Student: A tryptophan sits on a helix in the binding site of this target, a nuclear transport factor 2 family protein from Thermoleophilia.

The target sequence is: MGAHLDHIRSYYEALNTGDADLVASHFTDDATHFYTRLGPHRGREIADNAKWGVEVADGQWWMEHGIESGDEAVIEWTMTWRDPKSGEKRLNRGTEWFRLDADGKITEIRAYHHGDPKNPQGDLIGFDHEDRGYTMMKDWKPPR

The starting nanobody, numbered sequentially along its chain, is: EVQLVESGGGLVQAGGSLRLSCVASGITLSIAVLAWYRQPPGNERDWVATIWGGSTVYADSVKGRFTVSRDNAKNTLYLQMNSLEPEDTATYYCWDYFSDIWGQGTLVTVSS

Computed backbone of the complex, before any changes:
């Protein structure tokens, strides 16, 4: 695993702690996370949202696979969470492109999600996630 | 089943204010990732604002004039629009990220 993928893994591990300051420490001051439909969020906003997601919904992220080249990396992720009202367990999948600086700080994330109303979780049709070793709902051990 | 119902649109003079509501059912608003969009007449839908957890982000064209808020007890999302301009004339939609469900929209007309 290259140095950038190590920094990104550390970032995902930080998300799972719900420690907003630890998450924020992975970003440059002006780092921006772009989404296809949600508009841009700054690194501090991402850190605060991660804290909220862990505290409210038992959110957890897995870094499934990644590759890096130059100052960029791309990863596949899985996220699990629990609806705080119904208690129902949920799972989402996606990819994120990262840019990092020479110190290993994230300067940019580009999140390309789905947009298929019949597949809001973002599962790949015809792809056997379990057989290919991806995280499944049954692998999630929520803290509560 | 997810349903989103916008209301509060109408005719308002430039410089005025208006508050839109989006009543949600079938989702838990406190964890939802929601956005406001608008579709000016004859144009495509444009992103206006997103609320996600404790953060709210806005399109540059509305920043400082529009505010998103929510009332979790009423499962309702709000868009407070101040200092309205004729260019804000549009049908306004709320949208739920995870279900990809849109409301039917509420028309805002800003006259000069």
């Amino acid at each position: 695993m290259g140095a950038h993928l190590d920094h990104i893994r550390s970032y995902y591990e930080a998300l799972n702690t719900g420690d907003a300051d630890l998450v924020a420490s992975h970003f440059t001051d002006d780092a921006t996370h772009f989404y296809t439909r949600l508009g841009p969020h700054r690194g501090r906003e991402i850190a605060d949202n991660a804290k909220w997601g862990v505290e409210v919904a038992d959110g957890q992220w897995w870094m499934e696979h990644g590759i890096e080249s130059g100052d960029e990396a791309v990863i596949e992720w899985t996220m699990t969470w629990r609806d705080p009202k119904s208690g129902e367990k949920r799972l989402n999948r996606g990819t994120e492109w990262f840019r990092l600086d020479a110190d290993g700080k994230i300067t940019e994330i580009r999140a390309y999600h789905h947009g298929d109303p019949k597949n809001p979780q973002g599962d790949l049709i015809g792809f056997d996630h379990e057989d290919r070793g991806y995280t499944m709902m049954k692998d999630w051990k929520p803290p509560r | 089943e997810v349903q989103l119902v916008e209301s509060g649109g109408g005719l308002v003079q430039a410089g005025g204010s208006l508050r839109l509501s989006c009543v949600a059912s079938g989702i838990t608003l406190s964890i939802a990732v929601l956005a406001w969009y608008r579709q000016p007449p004859g144009n495509e839908r444009d992103w206006v604002a997103t609320i996600w957890g404790g953060s709210t982000v806005y399109a540059d064209s509305v920043k400082g004039r529009f505010t998103v808020s929510r009332d979790n007890a009423k499962n309702t999302l709000y868009l407070q629009m101040n200092s309205l301009e004729p260019e804000d004339t549009a049908t306004y939609y709320c949208w739920d990220y995870f279900s990809d469900i849109w409301g039917q929209g509420t028309l805002v007309t800003v006259s000069s």

Tutor: The structures here are computed, so every effect on binding is a prediction rather than a measurement.

Student: What does T50I+Y97L do, in CDR2 and CDR3?

Tutor: Predicted affinity falls sharply. Binder Thr50 originally hydrogen-bonds to the backbone of target Leu38, a loop residue that binder Tyr97 also touches. Isoleucine lacks the hydroxyl for that bond, but the variant has no reliable pose to confirm this explanation.

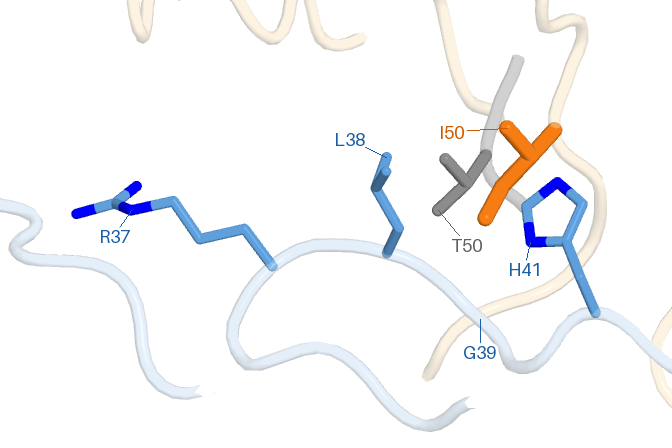
T50I near target Arg37, Leu38 and His41, with the old side chain gray, the new orange and target residues blue. Throughout, dashed lines are the polar contacts of just the one model drawn; some don't hold up in repeat predictions, and the text doesn't count them.

Student: And T28Y+T50I+Y97T?

Tutor: It ranks far worse, again without a trustworthy pose. It also replaces CDR1's Thr28, which hydrogen-bonds to target Asp83. The shared T50I is a suspect, though neither step isolates it.

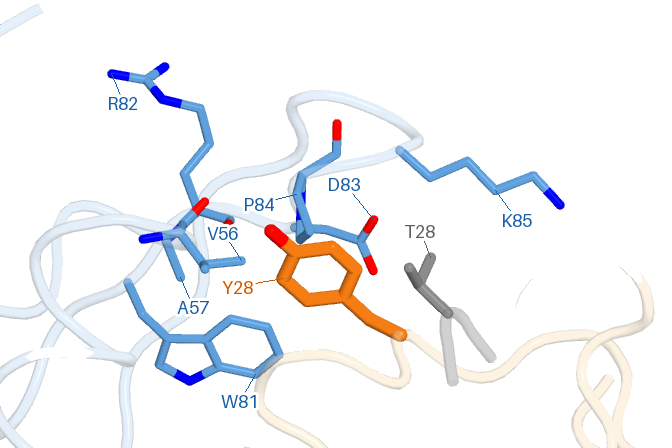
T28Y, overlaid on the earlier pose, near target Asp83, Pro84 and Lys85.

Student: How about T28I+G53H?

Tutor: The predicted effect is negative. Binder Ile28 reaches target Lys85 and CDR2's His53 meets target Trp52, but binder Trp47 and Thr50 lose hold of target Leu38, which may outweigh those gains.

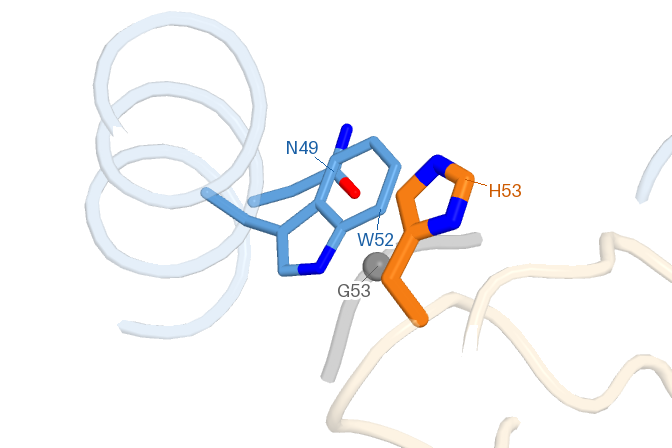
G53H beside target Asn49 and Trp52.

Student: What happens with S30Y+W52V?

Tutor: The pair is predicted to be tolerated, without gain. The binder's Trp52 contacts target Tyr35, Leu38, His41, Asn49 and Trp52; the smaller valine keeps only Asn49. Binder Tyr30 may compensate by settling against target Trp52 and Val56.

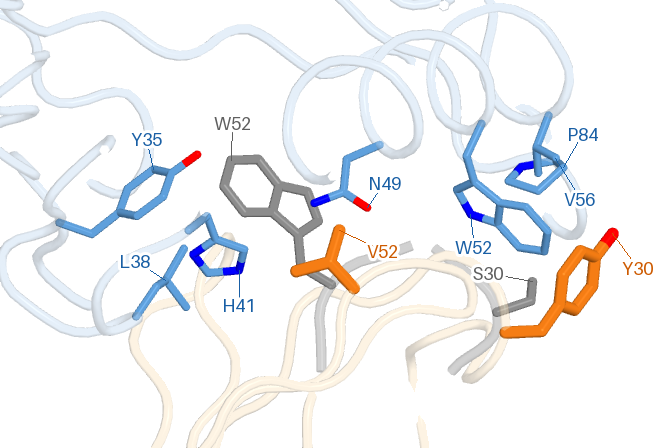
W52V and S30Y with target Leu38, Asn49, Trp52 and Val56.

Student: And I31N+A35L, in CDR1?

Tutor: That ranks worse, and its pose is uncertain. Binder Ile31 lies against target Trp52, Trp81 and Pro84, where asparagine may fit poorly. Alternatively, enlarging binder Ala35 may crowd target Arg37.

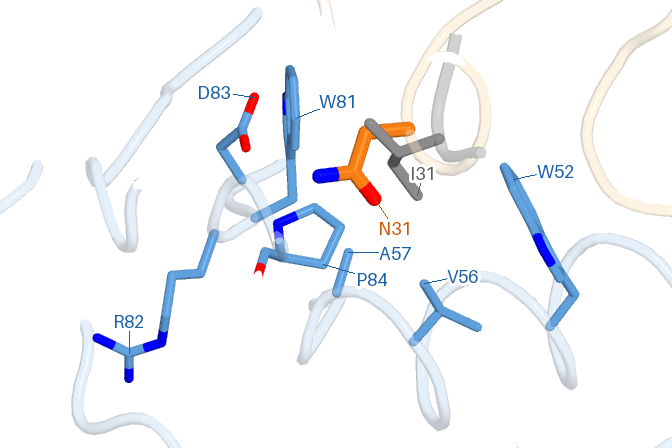
I31N, overlaid on the earlier pose, near target Trp52, Trp81 and Pro84.

Student: What about V33I+S55R?

Tutor: Predicted affinity hardly moves, so the starting sequence remains the working design. Binder Ile33 adds contact with target Trp52, and binder Arg55 forms a salt bridge to target Asp48, without evident benefit.

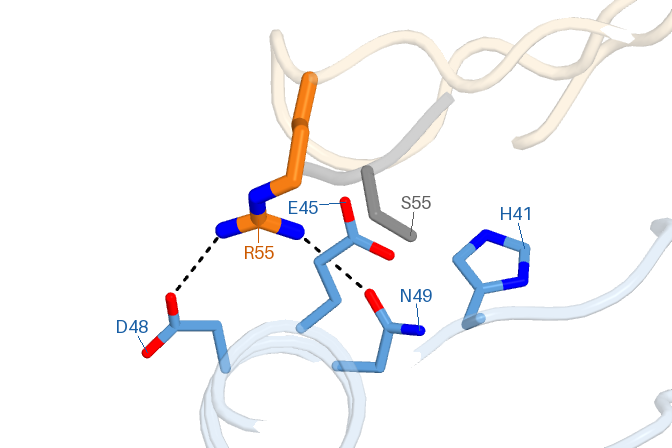
S55R near target Glu45, Asp48 and Asn49.

Student: How does S30D+F98D fare?

Tutor: It is predicted to diminish binding. CDR3's Phe98 rests against target Met79, Trp81 and Asn92, a largely nonpolar patch that probably disfavors a charged aspartate. With two replacements and no dependable pose, the cause stays uncertain.

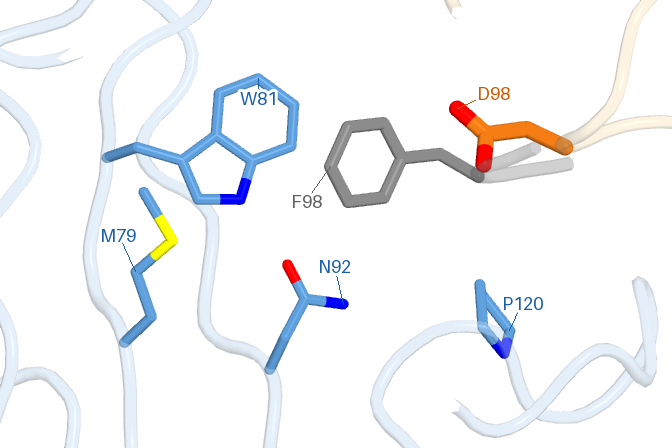
F98D near target Met79, Trp81 and Asn92.

Student: And V33I+S55N?

Tutor: This ranks better and becomes the working design. Binder Ile33 touches target Leu38, as valine does, while binder Asn55 keeps serine's contact with target Glu45 but loses its hydrogen bond to target Asn49. The backbone of binder Gly26 gains one to target Lys85. Comparison with V33I+S55R favors asparagine over arginine, though the contacts don't clearly explain why.

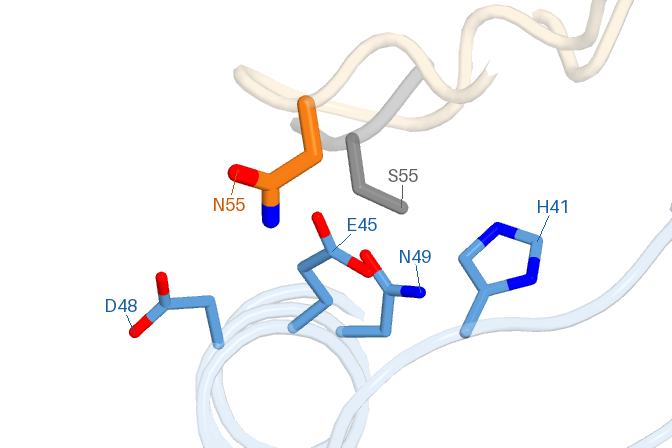
S55N near target Glu45, Asp48 and Asn49.

Student: What does I31K+A32S do?

Tutor: Predicted affinity rises, and both replacements are kept. Binder Lys31 retains isoleucine's current contacts with target Val56 and Pro84, plausibly through its long hydrocarbon stem, while binder Ser32 grazes target Trp52. Such small differences leave the gain unexplained.

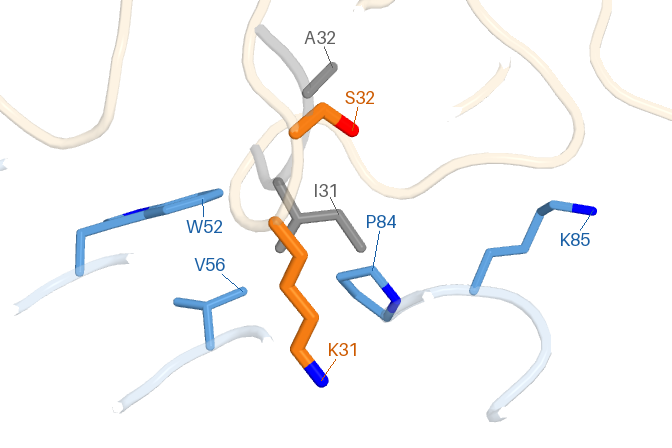
I31K and A32S near target Trp52, Val56 and Pro84.

Student: How about T28I+G54P+Y97A?

Tutor: The predicted effect is positive, so all three join the working design. Binder Ile28 meets target Lys85 and binder Pro54 meets target Asp48, where their predecessors make no lasting contact. Proline may also stiffen CDR2. Binder Ala97 gives up most of tyrosine's contact with target Leu38, suggesting that ring is dispensable.

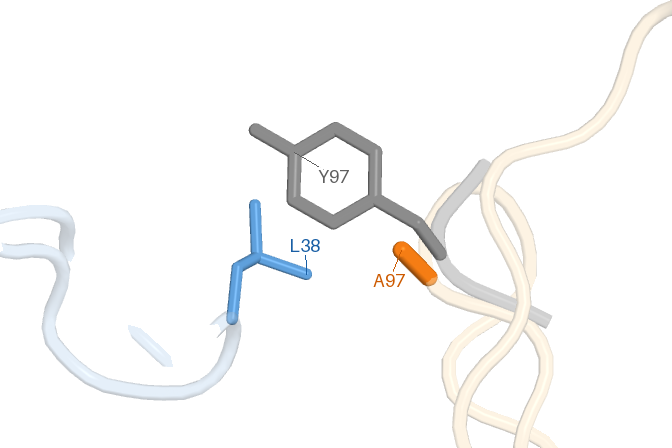
Y97A beside target Leu38.

Student: And W52L+G53M+N55Y, all in CDR2?

Tutor: That is predicted to be severely damaging. Binder Leu52 reaches only target Asn49, and binder Thr50 loses its bond to target Leu38. Binder Tyr55 touches target Asp48 without the hydrogen bond asparagine now makes there, while binder Met53 leans on target Trp52. Losing the binder's tryptophan may matter, but W52V is tolerated alongside S30Y, so context probably counts.

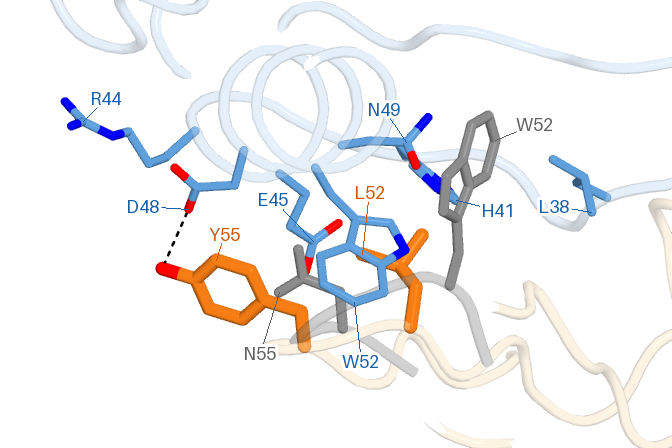
W52L and N55Y near target Leu38, His41, Asp48 and Asn49.

Student: What about I27L+S30I+K31T, in CDR1?

Tutor: Predicted affinity falls. Binder Thr31 still touches target Val56 and Pro84, and binder Ile30 only brushes target Trp52. However, binder positions 27 and 28 both lose touch with target Lys85, which may loosen this loop's hold.

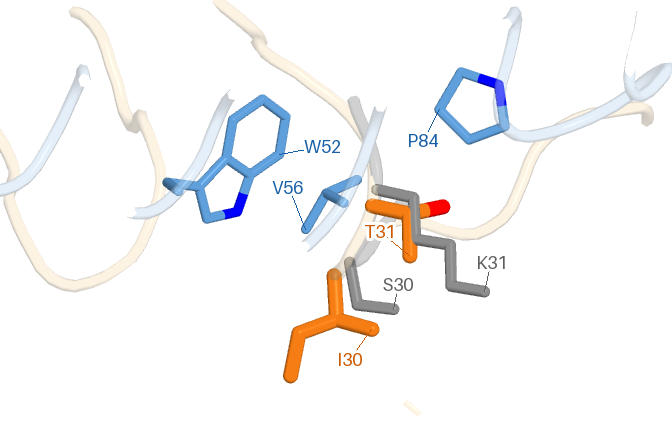
K31T and S30I near target Trp52, Val56 and Pro84.

Student: What happens with G26T+F98L?

Tutor: It ranks about level and isn't kept. Binder Thr26 makes a backbone hydrogen bond to target Lys85. Binder Leu98 loses phenylalanine's contact with target Trp52 but keeps target Trp81 and Pro84, so a smaller hydrophobic residue may suffice.

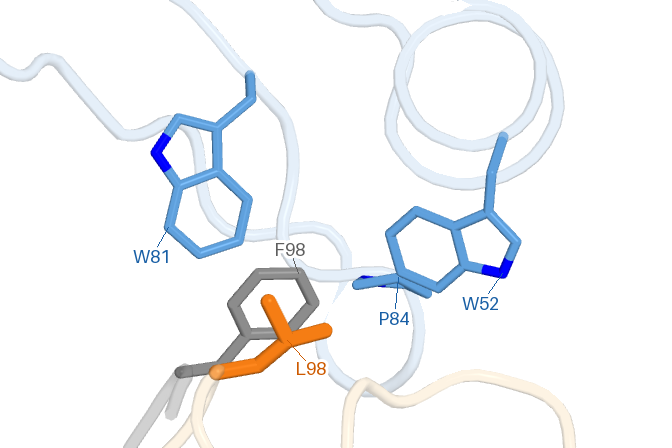
F98L near target Trp52, Trp81 and Pro84.

Student: And V57H+W95Y?

Tutor: The pair ranks worse. CDR2's His57 adds hydrogen bonds to target His41, Glu45 and Asn49, but binder Pro54 and Asn55 lose their contacts with target Asp48. CDR3's smaller Tyr95 keeps target Arg37 and lets go of target Leu38. The new bonds apparently don't repay those losses.

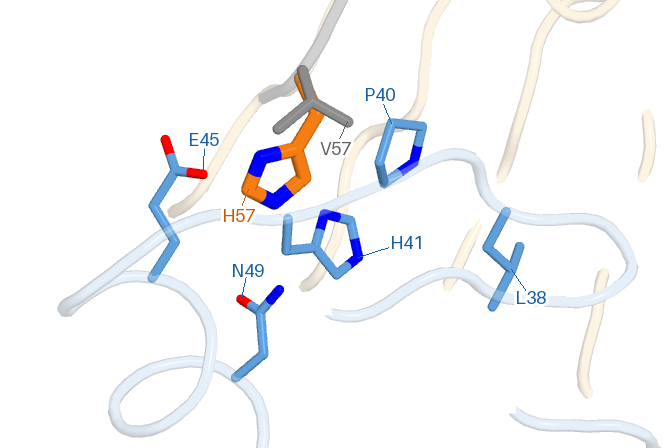
V57H near target His41, Glu45 and Asn49.

Student: How does S32V+T50G fare?

Tutor: The predicted effect is strongly negative. Binder Val32 skims target Trp52, as serine does. Binder Gly50, having no side chain, loses the hydrogen bond to target Leu38 and the packing against target Leu38 and His41. That seems the likelier cause, consistent with both T50I steps.

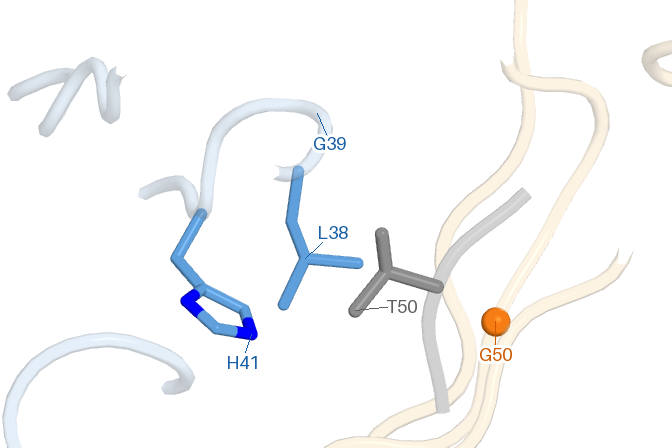
T50G near target Leu38, Gly39 and His41.

Student: What about V57L+D100F?

Tutor: It is predicted to diminish binding greatly. Binder Leu57 keeps valine's contact with target His41. CDR3's Phe100 trades aspartate's salt bridge with target Arg37 for contact with target Pro117 and Pro120, while binder Trp47 and Thr50 lose target Leu38. The charge pair may help anchor the binder on this loop.

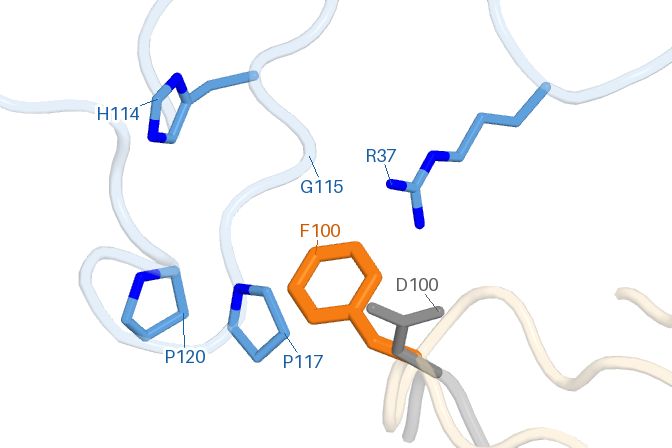
D100F near target Arg37, Pro117 and Pro120.

Student: Which design comes out best overall?

Tutor: The one carrying T28I+I31K+A32S+V33I+G54P+S55N+Y97A. It ranks far better than the start, with a confidently predicted interface.

Its sequence is: EVQLVESGGGLVQAGGSLRLSCVASGIILSKSILAWYRQPPGNERDWVATIWGPNTVYADSVKGRFTVSRDNAKNTLYLQMNSLEPEDTATYYCWDAFSDIWGQGTLVTVSS

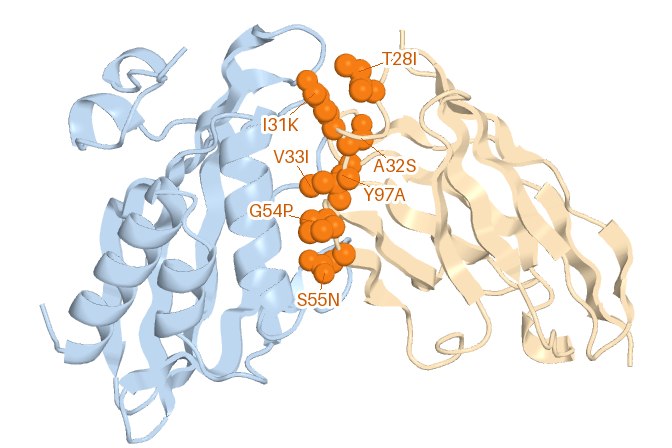
The final complex, with the target pale blue, the binder pale orange and side chains that differ from the start as orange spheres.

Student: So what does this target want from a binder?

Tutor: The predictions favor a firm hold on the target loop from Arg37 to His41. On the binder, that means a hydroxyl at Thr50, a negative charge at Asp100, a hydrogen bond from Tyr37, and broad aromatic surfaces at Trp47, Trp52 and Trp95.

Around that core, they favor binder Pro54 and Asn55 against the target helix bearing Glu45 and Asp48, binder Ile28 and Lys31 near target Lys85 and Pro84, and a hydrophobic binder residue at 98 facing target Trp81.

They disfavor replacing binder Thr50 or Asp100, placing aspartate at 98, and gaining peripheral contacts at the expense of target Leu38. Because the replacements come in groups, these preferences for single positions remain inferences.